Antibody Fv designs against a proteasome regulatory subunit: what each substitution did at the interface

A phenylalanine on a helix is the most distinctive feature of this site: an exposed aromatic ring that several binder residues, from both chains, press against at once. It belongs to a protein annotated as an ATP-dependent 26S proteasome regulatory subunit from Methanosarcinaceae; the sequence used may be only one domain of it. The binder is an antibody Fv, with a heavy chain (HC) and a light chain (LC). No laboratory binding measurement stands behind anything below: structures and outcomes alike are computed predictions.

Target sequence: MTKAGLWMRKRALIDTEPSITDEKAVEILKEFMSSQPPIGEEKASTVKVLSSSLVWKEDNEDKTRLAWWIRFIDSSFERDDSLPASVLIDAHSGEMLLFDYSRN

Starting design: VH: QVQLVQSGAEVKKPGASVKVSCKASGYTFTDYSIHWVRQAPGQGLEWMGWIHNKYGFKNYTQMFQGRVTMTRDTSISTAYMEVSRLRSDDTAVYYCAREGTRKKPTGAFDVWGKGTTVTVSS VL: QSALTQPPSASGSPGQSVTISCTGTSSDVGAYDYVSWYQQHPGKAPKLMIYEVSKRPSGVPDRFSGSKSGNTASLTVSGLQAEDEADYYCSSVTNSLTWVFGGGTKLTVL

Computed backbone of the complex, before any changes:
């Protein structure tokens, strides 16, 4: 399913550093999931992070945002052919820019 | 005490845009999400999309992708919904509604605005 | 995104019970217990009557009850009263973090 519209650019990060850690970004992810139907607190507590990395996301003209790209699963991901879920969290504001969960 | 106050009625021509506001009071704005639901004359309720007030995540129904923008300003507890490239079949009452609590999500819309009538005619 | 299927109308006499169905899919009604019901009188905003399949918000009479079996949720209005005459909508969350409404049922009190 969704691969639409996400433009990822890899850049040298010499002059830009995240304001939040990947650990904080994972906290934001879990808090979002625990408050979000149909996911809920029980499923959110089973999150297993597979990877986290910094990427650039282009959101509109002349504006790119540094974001944490987190790939993860939870207890609903029981088939071995399931693609993991992913989220983009702005590395400065903590805003959730993308949440791709529908492939389960 | 808890209420959502929407901006007033709008009359627009086809091709224009409309932006409806929804100001929340009586509760902590970032503990809830805001949904937008419209109702054309004589028709049922149609879910348009939602915004997570704390984290800013937005999701829209497929038919509004590319035409709708949902935003919020947490400093004034206000959500906004903008529809562009209006057509006559966008004539409807547009409701905002809040959903669930952060700690006990309900998936349901417990408080509704009174609606904003948008009329699109040439 | 598909609408949930409701009968377009239902009716009953005062004091009787009426049940309104709401049929979805295994990706919404069948998957989750986030089914809600709304009452709408003409010219008014909808009012939440039932959430999480069977729960009533404060102020909703206990003659309104909800249930679910498989992909079908039901709203039952017992002890039917004149003020119950309204449009009723069901709603569910989907596995794509979207919501969907039923087409609505006009309840007439005879």
């Amino acid at each position: 399913m969704t691969k639409a519209g996400l433009w990822m650019r890899k850049r040298a990060l010499i002059d830009t550093e995240p304001s939040i850690t990947d650990e904080k970004a994972v906290e934001i992810l879990k808090e979002f999931m625990s408050s979000q139907p149909p996911i809920g607190e029980e499923k959110a507590s089973t999150v297993k992070v597979l990877s986290s990395s910094l990427v650039w996301k282009e959101d509109n003209e002349d504006k790119t945002r540094l974001a944490w790209w987190i790939r993860f699963i939870d207890s609903s991901f029981e088939r071995d052919d399931s693609l993991p879920a992913s989220v983009l969290i702005d590395a400065h504001s903590g805003e959730m820019l993308l949440f791709d969960y529908s492939r389960n | 005490q808890v209420q959502l106050v929407q901006s007033g009625a709008e009359v627009k021509k086809p091709g224009a845009s409309v932006k409806v506001s929804c100001k929340a009071s009586g509760y902590t704005f970032t503990d809830y999400s805001i949904h937008w639901v419209r109702q054309a004359p004589g028709q049922g309720l149609e879910w348009m999309g939602w915004i997570h007030n704390k984290y800013g995540f937005k999701n829209y129904t497929q038919m509004f992708q590319g035409r709708v923008t949902m935003t919020r300003d947490t400093s004034i507890s206000t959500a906004y919904m903008e529809v562009s490239r209006l057509r006559s079949d966008d004539t409807a009452v547009y409701y905002c509604a809040r959903e669930g609590t952060r700690k006990k999500p309900t998936g349901a819309f417990d408080v509704w605005g009174k609606g904003t009538t948008v009329t699109v005619s040439s | 995104q598909s609408a949930l299927t409701q009968p377009p109308s239902a009716s009953g006499s005062p004091g009787q019970s009426v049940t309104i169905s709401c049929t979805g899919t295994s990706s919404d009604v069948g998957a989750y217990d986030y089914v809600s019901w709304y009452q709408q009188h003409p010219g008014k905003a909808p009012k939440l009557m039932i959430y999480e399949v069977s729960k009533r918000p404060s102020g909703v009479p206990d003659r309104f009850s909800g249930s679910k079996s498989g992909n079908t949720a039901s709203l039952t209005v017992s002890g039917l009263q004149a003020e119950d005459e309204a449009d009723y909508y069901c709603s569910s969350v989907t596995n794509s973090l979207t919501w969907v409404f039923g087409g609505g049922t006009k309840l007439t009190v005879l």

Residues are numbered sequentially along each chain. The phenylalanine is target F32. Around it lie the helix residues I28, E31 and S35, a loop with Q36, P37 and P38, and a second patch formed by E95, M96, L97, L98 and F99. In the starting model, CDR-H2 covered F32 with HC W50, H52, Y55 and F57. HC P105 met S35 and P37, and LC Y32, Y34, V93 and L97 leaned on the proline loop. Charged pairs formed between HC K54 and R102 and target E31, and between HC R72 and target E95. The starting design was the first reference.

1. The first design carried two CDR-L3 substitutions, LC T94→N and LC N95→F. T94 had only grazed target P38, and N95 had only grazed S102. The pair was favored by the calculation and became the new reference. N94 still made slight contact with P38, while F95 lightly touched P38, Y101 and R103; LC L97 lost its packing on P38. The larger, more hydrophobic F95 may have helped by reaching more of the target, but the two changes were not separated.

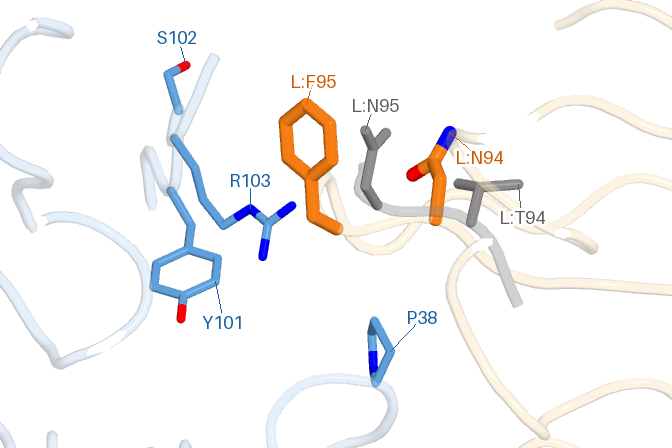
Close-up of LC N95→F and LC T94→N near target P38, Y101, S102 and R103, with the old side chains gray, the new ones orange and the target blue. These views use one predicted model apiece and draw its polar contacts as dashes; a bond that most other predictions lack is treated as absent in the text.

2. This design combined HC F57→Y in CDR-H2 with LC F95→L. F57 packed against target F32, M96, L98 and F99; F95 made the light contacts just described. Predicted affinity stayed about level, so the reference was unchanged. Y57 kept all four of F57's contacts, and L95 packed on P38, I39 and Y101. The added hydroxyl at 57 brought no new listed contact, which fits the flat result.

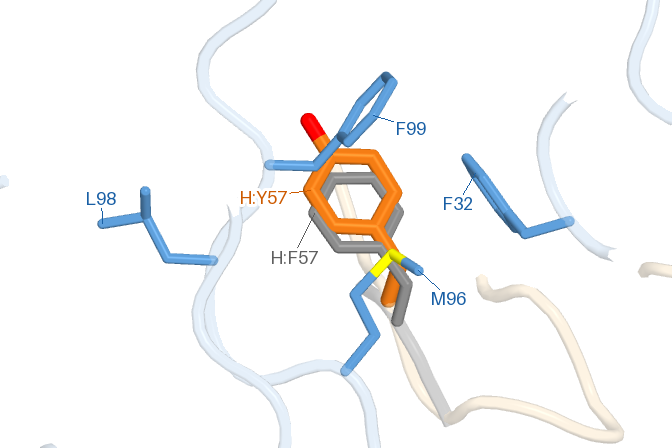
Close-up of HC F57→Y with target F32, M96, L98 and F99.

3. Here the single substitution was HC G107→H in CDR-H3. G107, with no side chain to speak of, lay lightly against target P37. The modelled interaction got much weaker, and the reference stayed. The model could not settle on a placement for H107, so no new contacts can be described. A likely reason is size: a bulky ring replaced the smallest residue beside the proline loop.

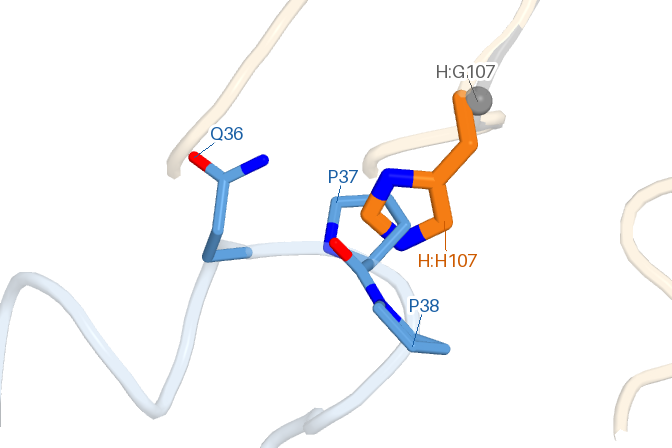
Close-up of HC G107→H, laid onto the earlier design's pose, near target Q36, P37 and P38.

4. This design changed HC Y55→L in CDR-H2. Y55 packed on target I28, E31 and F32, hydrogen-bonded to E31, and shared a backbone-to-backbone hydrogen bond with M96. The substitution was strongly disfavored by the calculation, leaving the reference in place. No reliable position emerged for L55. Leucine is hydrophobic but has neither an aromatic ring nor a polar group to offer E31, which may explain the loss.

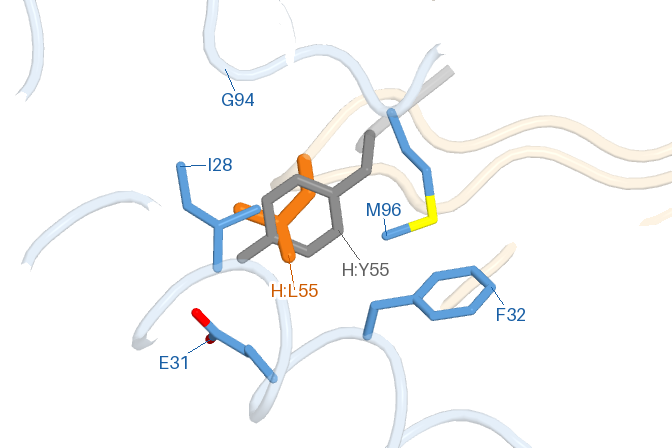
Close-up of HC Y55→L with target I28, E31, F32, G94 and M96.

5. Two heavy-chain substitutions came together, F57→L and G107→Y. F57 covered F32, M96, L98 and F99 of the target, and G107 lightly touched P37. By the model this design was far less likely to bind, and the reference held. Yet L57 kept all four side-chain contacts and added a backbone hydrogen bond with M96, while Y107 packed on P37 and P38 and hydrogen-bonded to Q36. Elsewhere, HC W50 and LC L97 lost Q36, and LC V93 lost P38. The bulk of Y107 may have disturbed these neighbors, though this pair alone cannot show which change was responsible.

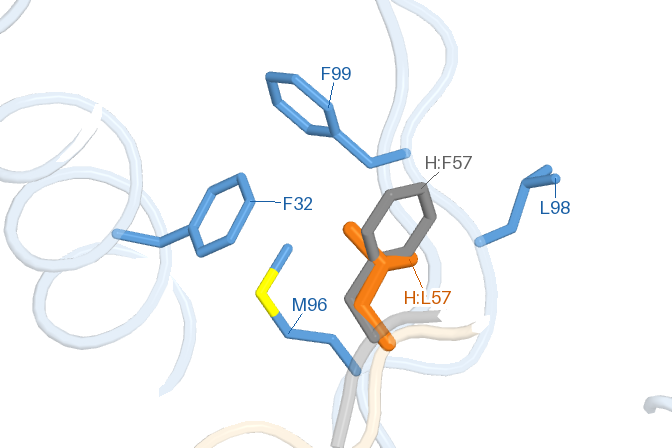
Close-up of HC F57→L with target F32, M96, L98 and F99.

6. The next design replaced adjacent CDR-H3 residues, HC P105→F and HC T106→L. P105 packed on target S35 and P37; T106 only brushed P37. Predicted affinity fell sharply, and the reference was kept. Neither new side chain could be placed with confidence. Both are larger than what they replaced, so crowding is plausible, but the contacts cannot confirm it or divide the blame.

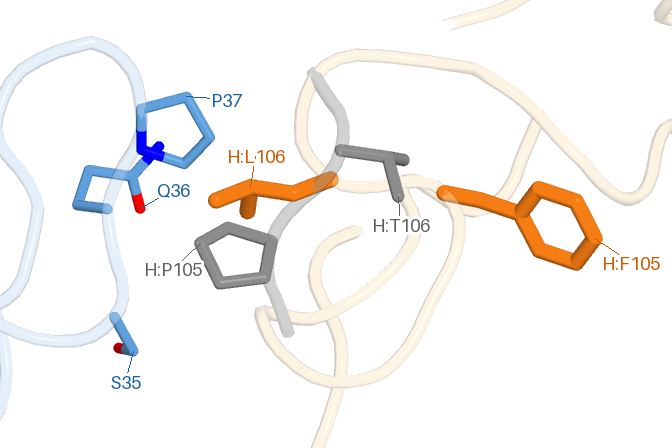
Close-up of HC P105→F and HC T106→L, laid onto the earlier design's pose, near target S35, Q36 and P37.

7. HC Y55→L appeared again, now with LC Y34→I in CDR-L1. Y55 had the contacts with I28, E31, F32 and M96 described above, and Y34 packed on target P37 and P38. This design was expected to be a weaker binder, plainly so, and did not replace the reference. This time L55 was placed: it held I28, F32 and the backbone bond with M96, but lost E31. I34 still covered both prolines. HC R72 also lost its salt bridge with E95. Losing polar and charged contacts with the two acids fits the decline, although the substitutions were not tested apart here.

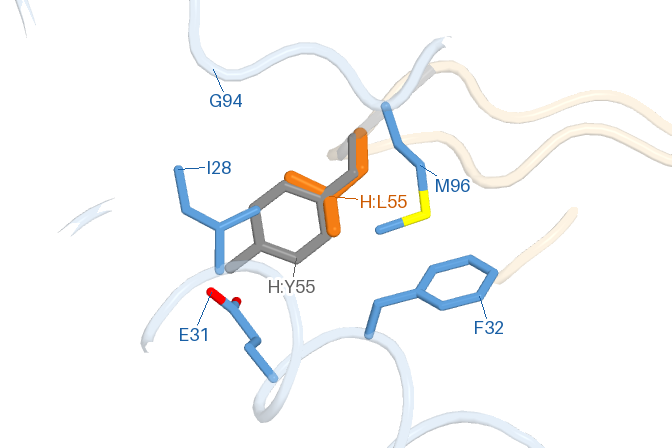
Close-up of HC Y55→L with target I28, E31, F32, G94 and M96.

8. This design paired HC P105→Y with LC W99→Y. P105 packed on S35 and P37, and W99, in CDR-L3, lay lightly against Q36 and P37. The calculation strongly disfavored the pair, so the reference remained. Neither tyrosine found a dependable position, and the contacts therefore do not explain the result. The extra bulk at 105 is one possible cause.

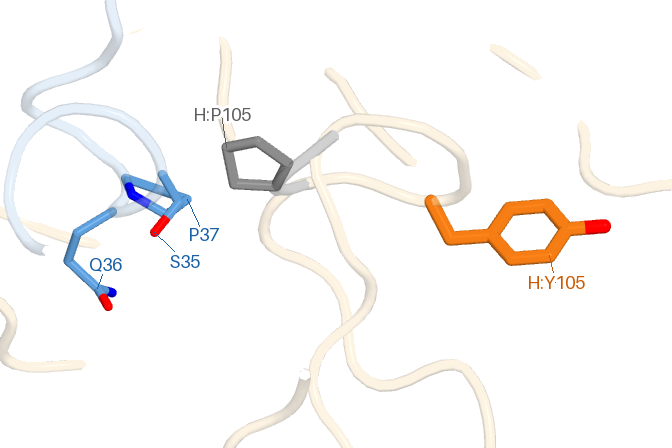
Close-up of HC P105→Y, laid onto the earlier design's pose, near target S35, Q36 and P37.

9. CDR-H3 received HC P105→R and HC G107→L. As before, P105 packed on S35 and P37 while G107 barely met P37. The modelled interaction became far weaker, and the reference did not move. Neither residue had a trustworthy placement. Both substitutions added size next to the proline loop, and R105 added a charge as well; either could have hurt.

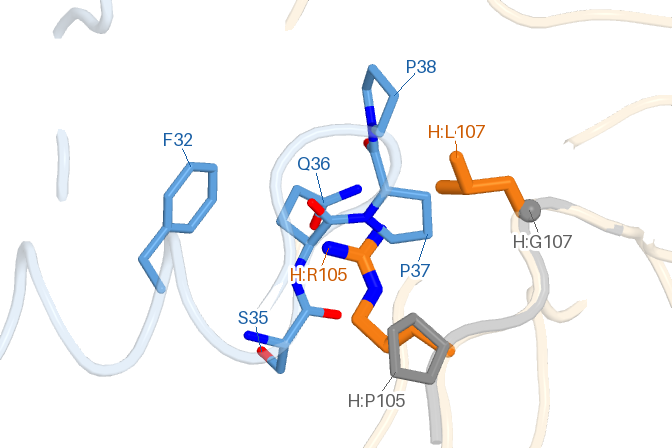
Close-up of HC P105→R and HC G107→L, laid onto the earlier design's pose, near target F32, S35, Q36, P37 and P38.

10. HC Y55→K was joined by LC F95→Y. Y55 carried its packing and hydrogen bonds to the helix and M96, and F95 its light contacts with P38, Y101 and R103. This design was much less likely to bind, by the model, and the reference stood. No placement was reliable for either residue. Lysine could in principle attract acidic E31, but it lacks tyrosine's aromatic ring, a loss that may have mattered more.

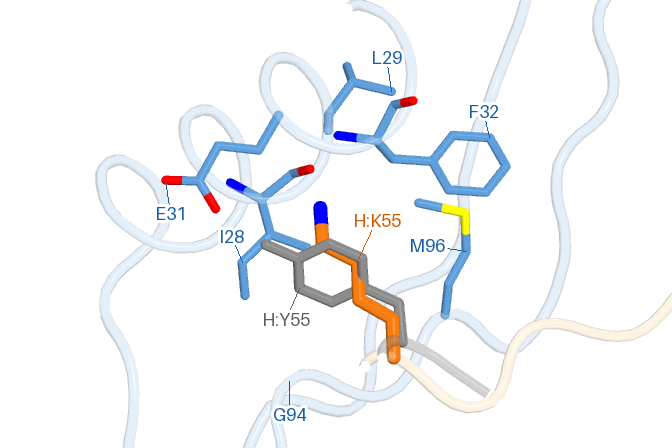
Close-up of HC Y55→K, laid onto the earlier design's pose, near target I28, L29, E31, F32, G94 and M96.

11. HC F57→L was tried alone. F57 packed on target F32, M96, L98 and F99. Predicted affinity rose, and this design became the new reference. L57 touched the same four residues; HC Y55 gained packing on M96 but lost it on E31. Leucine's flexible, hydrophobic side chain may simply suit this greasy patch better. Because the same substitution failed alongside G107→Y, the tyrosine at 107 now looks like the damaging part of that earlier pair.

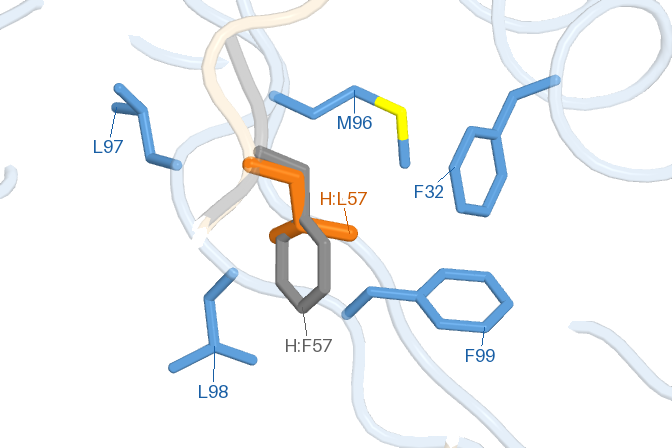
Close-up of HC F57→L with target F32, M96, L97, L98 and F99.

12. This design combined HC E99→Y in CDR-H3 with LC F95→P. E99 only grazed target P37; F95, in the updated reference model, packed on S102 and N104. The pair was expected to be a stronger binder and became the reference. Y99 packed on P37, and HC T101 gained contact there too, while HC P105 lost both S35 and P37. P95 kept only slight contact with Y101 and S102. An aromatic ring against a proline is a sensible gain over a charged side chain, but the share owed to P95 is unknown.

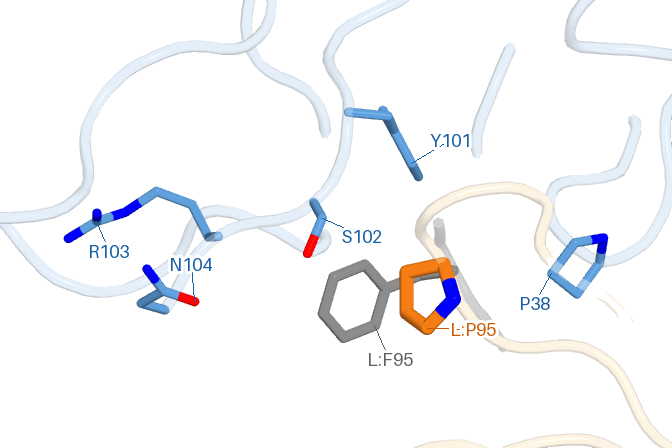
Close-up of LC F95→P with target P38, Y101, S102, R103 and N104.

13. In CDR-L3, LC V93→F was the only substitution. V93 packed on target P38. The calculation disfavored it by a wide margin, so the reference was retained. F93 still packed on P38, but HC W50 and LC L97 both lost Q36. The larger ring may have displaced its neighbors.

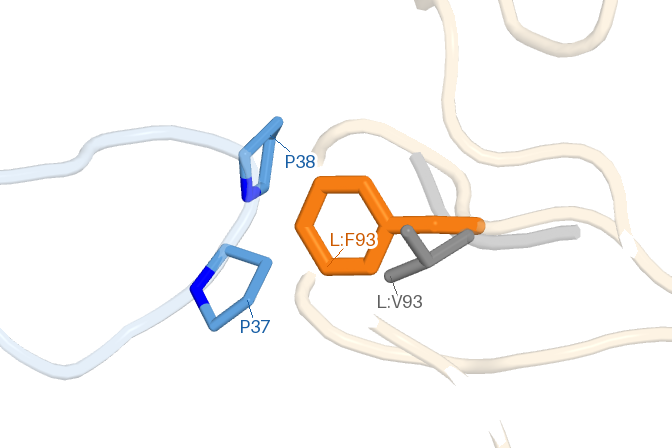
Close-up of LC V93→F with target P37 and P38.

14. LC S96→W, also in CDR-L3, was tested alone. S96 barely reached target S102. The prediction hardly changed, and the reference was kept. W96 made only slight contact with Y101 and R103, so even a large aromatic residue found little to hold at this edge.

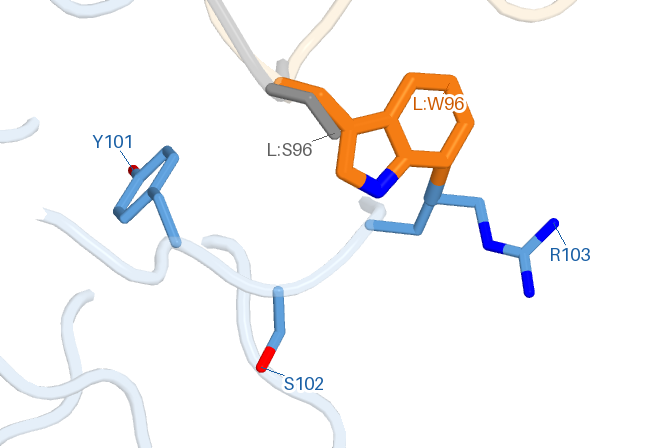
Close-up of LC S96→W with target Y101, S102 and R103.

15. Two heavy-chain substitutions were combined, L57→V and G100→W. L57 packed on F32, M96, L98 and F99 of the target, and G100 lightly touched P37. This design was expected to be a far weaker binder and left the reference unchanged. V57 lost L98, and W100 only grazed S35. The backbone of HC T101 gained a hydrogen bond to S35, but T101 lost P37; LC L97 gained I39 and Y101 but lost F32. Valine's shorter side chain may reach less of the patch, though W100 could equally be at fault.

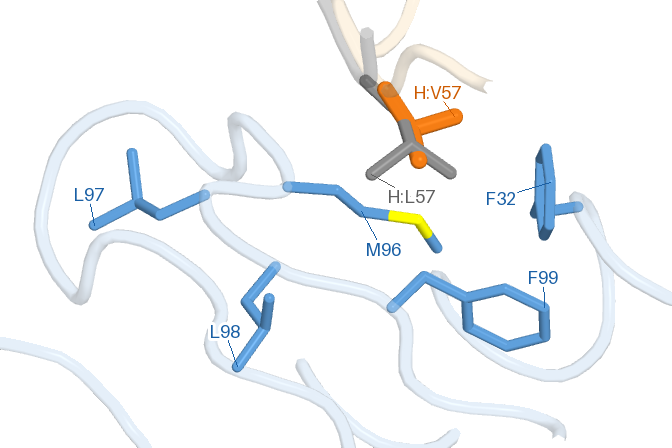
Close-up of HC L57→V with target F32, M96, L97, L98 and F99.

16. The last design joined HC T101→Y to LC V93→Y. T101 packed on target S35 and P37, and V93 on P38. Predicted affinity dropped steeply, and the reference stayed as it was. Y101 held S35 and P37 and added Q36; Y93 kept P38; and the side chain of LC Y34 hydrogen-bonded to the backbone of P37. Even so, HC W50 and LC L97 again lost Q36, as they had with F93. Added bulk at 93 may be the common cause, but Y101 was not tested alone.

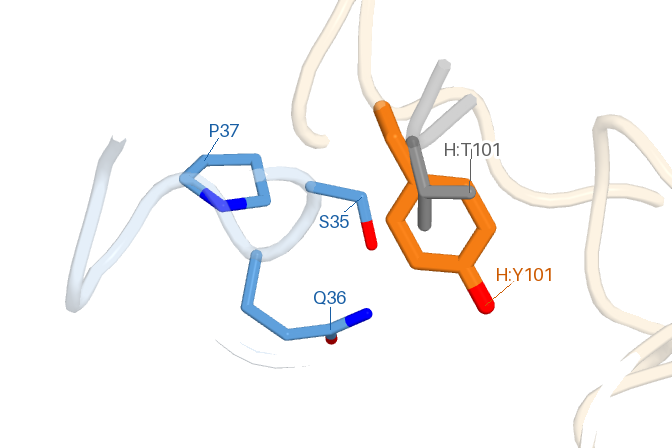
Close-up of HC T101→Y with target S35, Q36 and P37.

The overall best was the design from paragraph 12, predicted to bind far better than the start. It carried HC F57→L and E99→Y, and LC T94→N and N95→P.

Final design: VH: QVQLVQSGAEVKKPGASVKVSCKASGYTFTDYSIHWVRQAPGQGLEWMGWIHNKYGLKNYTQMFQGRVTMTRDTSISTAYMEVSRLRSDDTAVYYCARYGTRKKPTGAFDVWGKGTTVTVSS VL: QSALTQPPSASGSPGQSVTISCTGTSSDVGAYDYVSWYQQHPGKAPKLMIYEVSKRPSGVPDRFSGSKSGNTASLTVSGLQAEDEADYYCSSVNPSLTWVFGGGTKLTVL

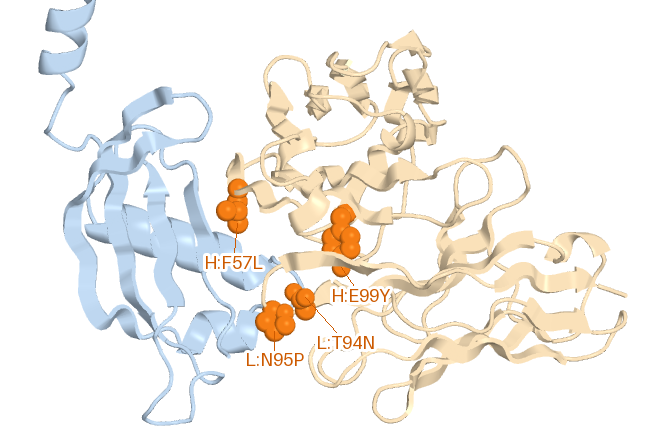
The whole final complex, with the target pale blue, the binder pale orange and the side chains that differ from the start shown as orange spheres.

What this target wants from a binder, as far as the predictions go, is a close hydrophobic and aromatic cover over F32 and the proline loop. In CDR-H2, HC W50, H52, Y55 and L57 carry the F32 side. Position 55 favors tyrosine: leucine alone was strongly disfavored, and leucine or lysine in pairs also did worse. Position 57 favors leucine over phenylalanine; tyrosine looked neutral in a pair, and valine failed only in company, so its own effect is unsettled. HC R72 keeps a salt bridge with E95 in the final model, a charge match worth preserving, although no substitution tested it directly.

On the proline loop, HC Y99, LC Y32 and LC Y34 offer aromatic rings, and LC V93 offers a small hydrophobic one. Phenylalanine at LC 93 was strongly disfavored alone, and tyrosine failed in a pair, so compact is the safer choice. HC 107 favors glycine: histidine failed alone, and tyrosine and leucine failed in pairs. Large replacements at HC 105 also failed every time, but always with a partner, so that warning is weaker. The rim near Y101 and S102 seems to matter less: tryptophan at LC 96 changed little, and LC 95 sat in favored pairs as both phenylalanine and proline. The predictions favor filling the patch around F32 snugly, keeping tyrosine at HC 55, and avoiding extra bulk where CDR-H3 and LC 93 meet the prolines.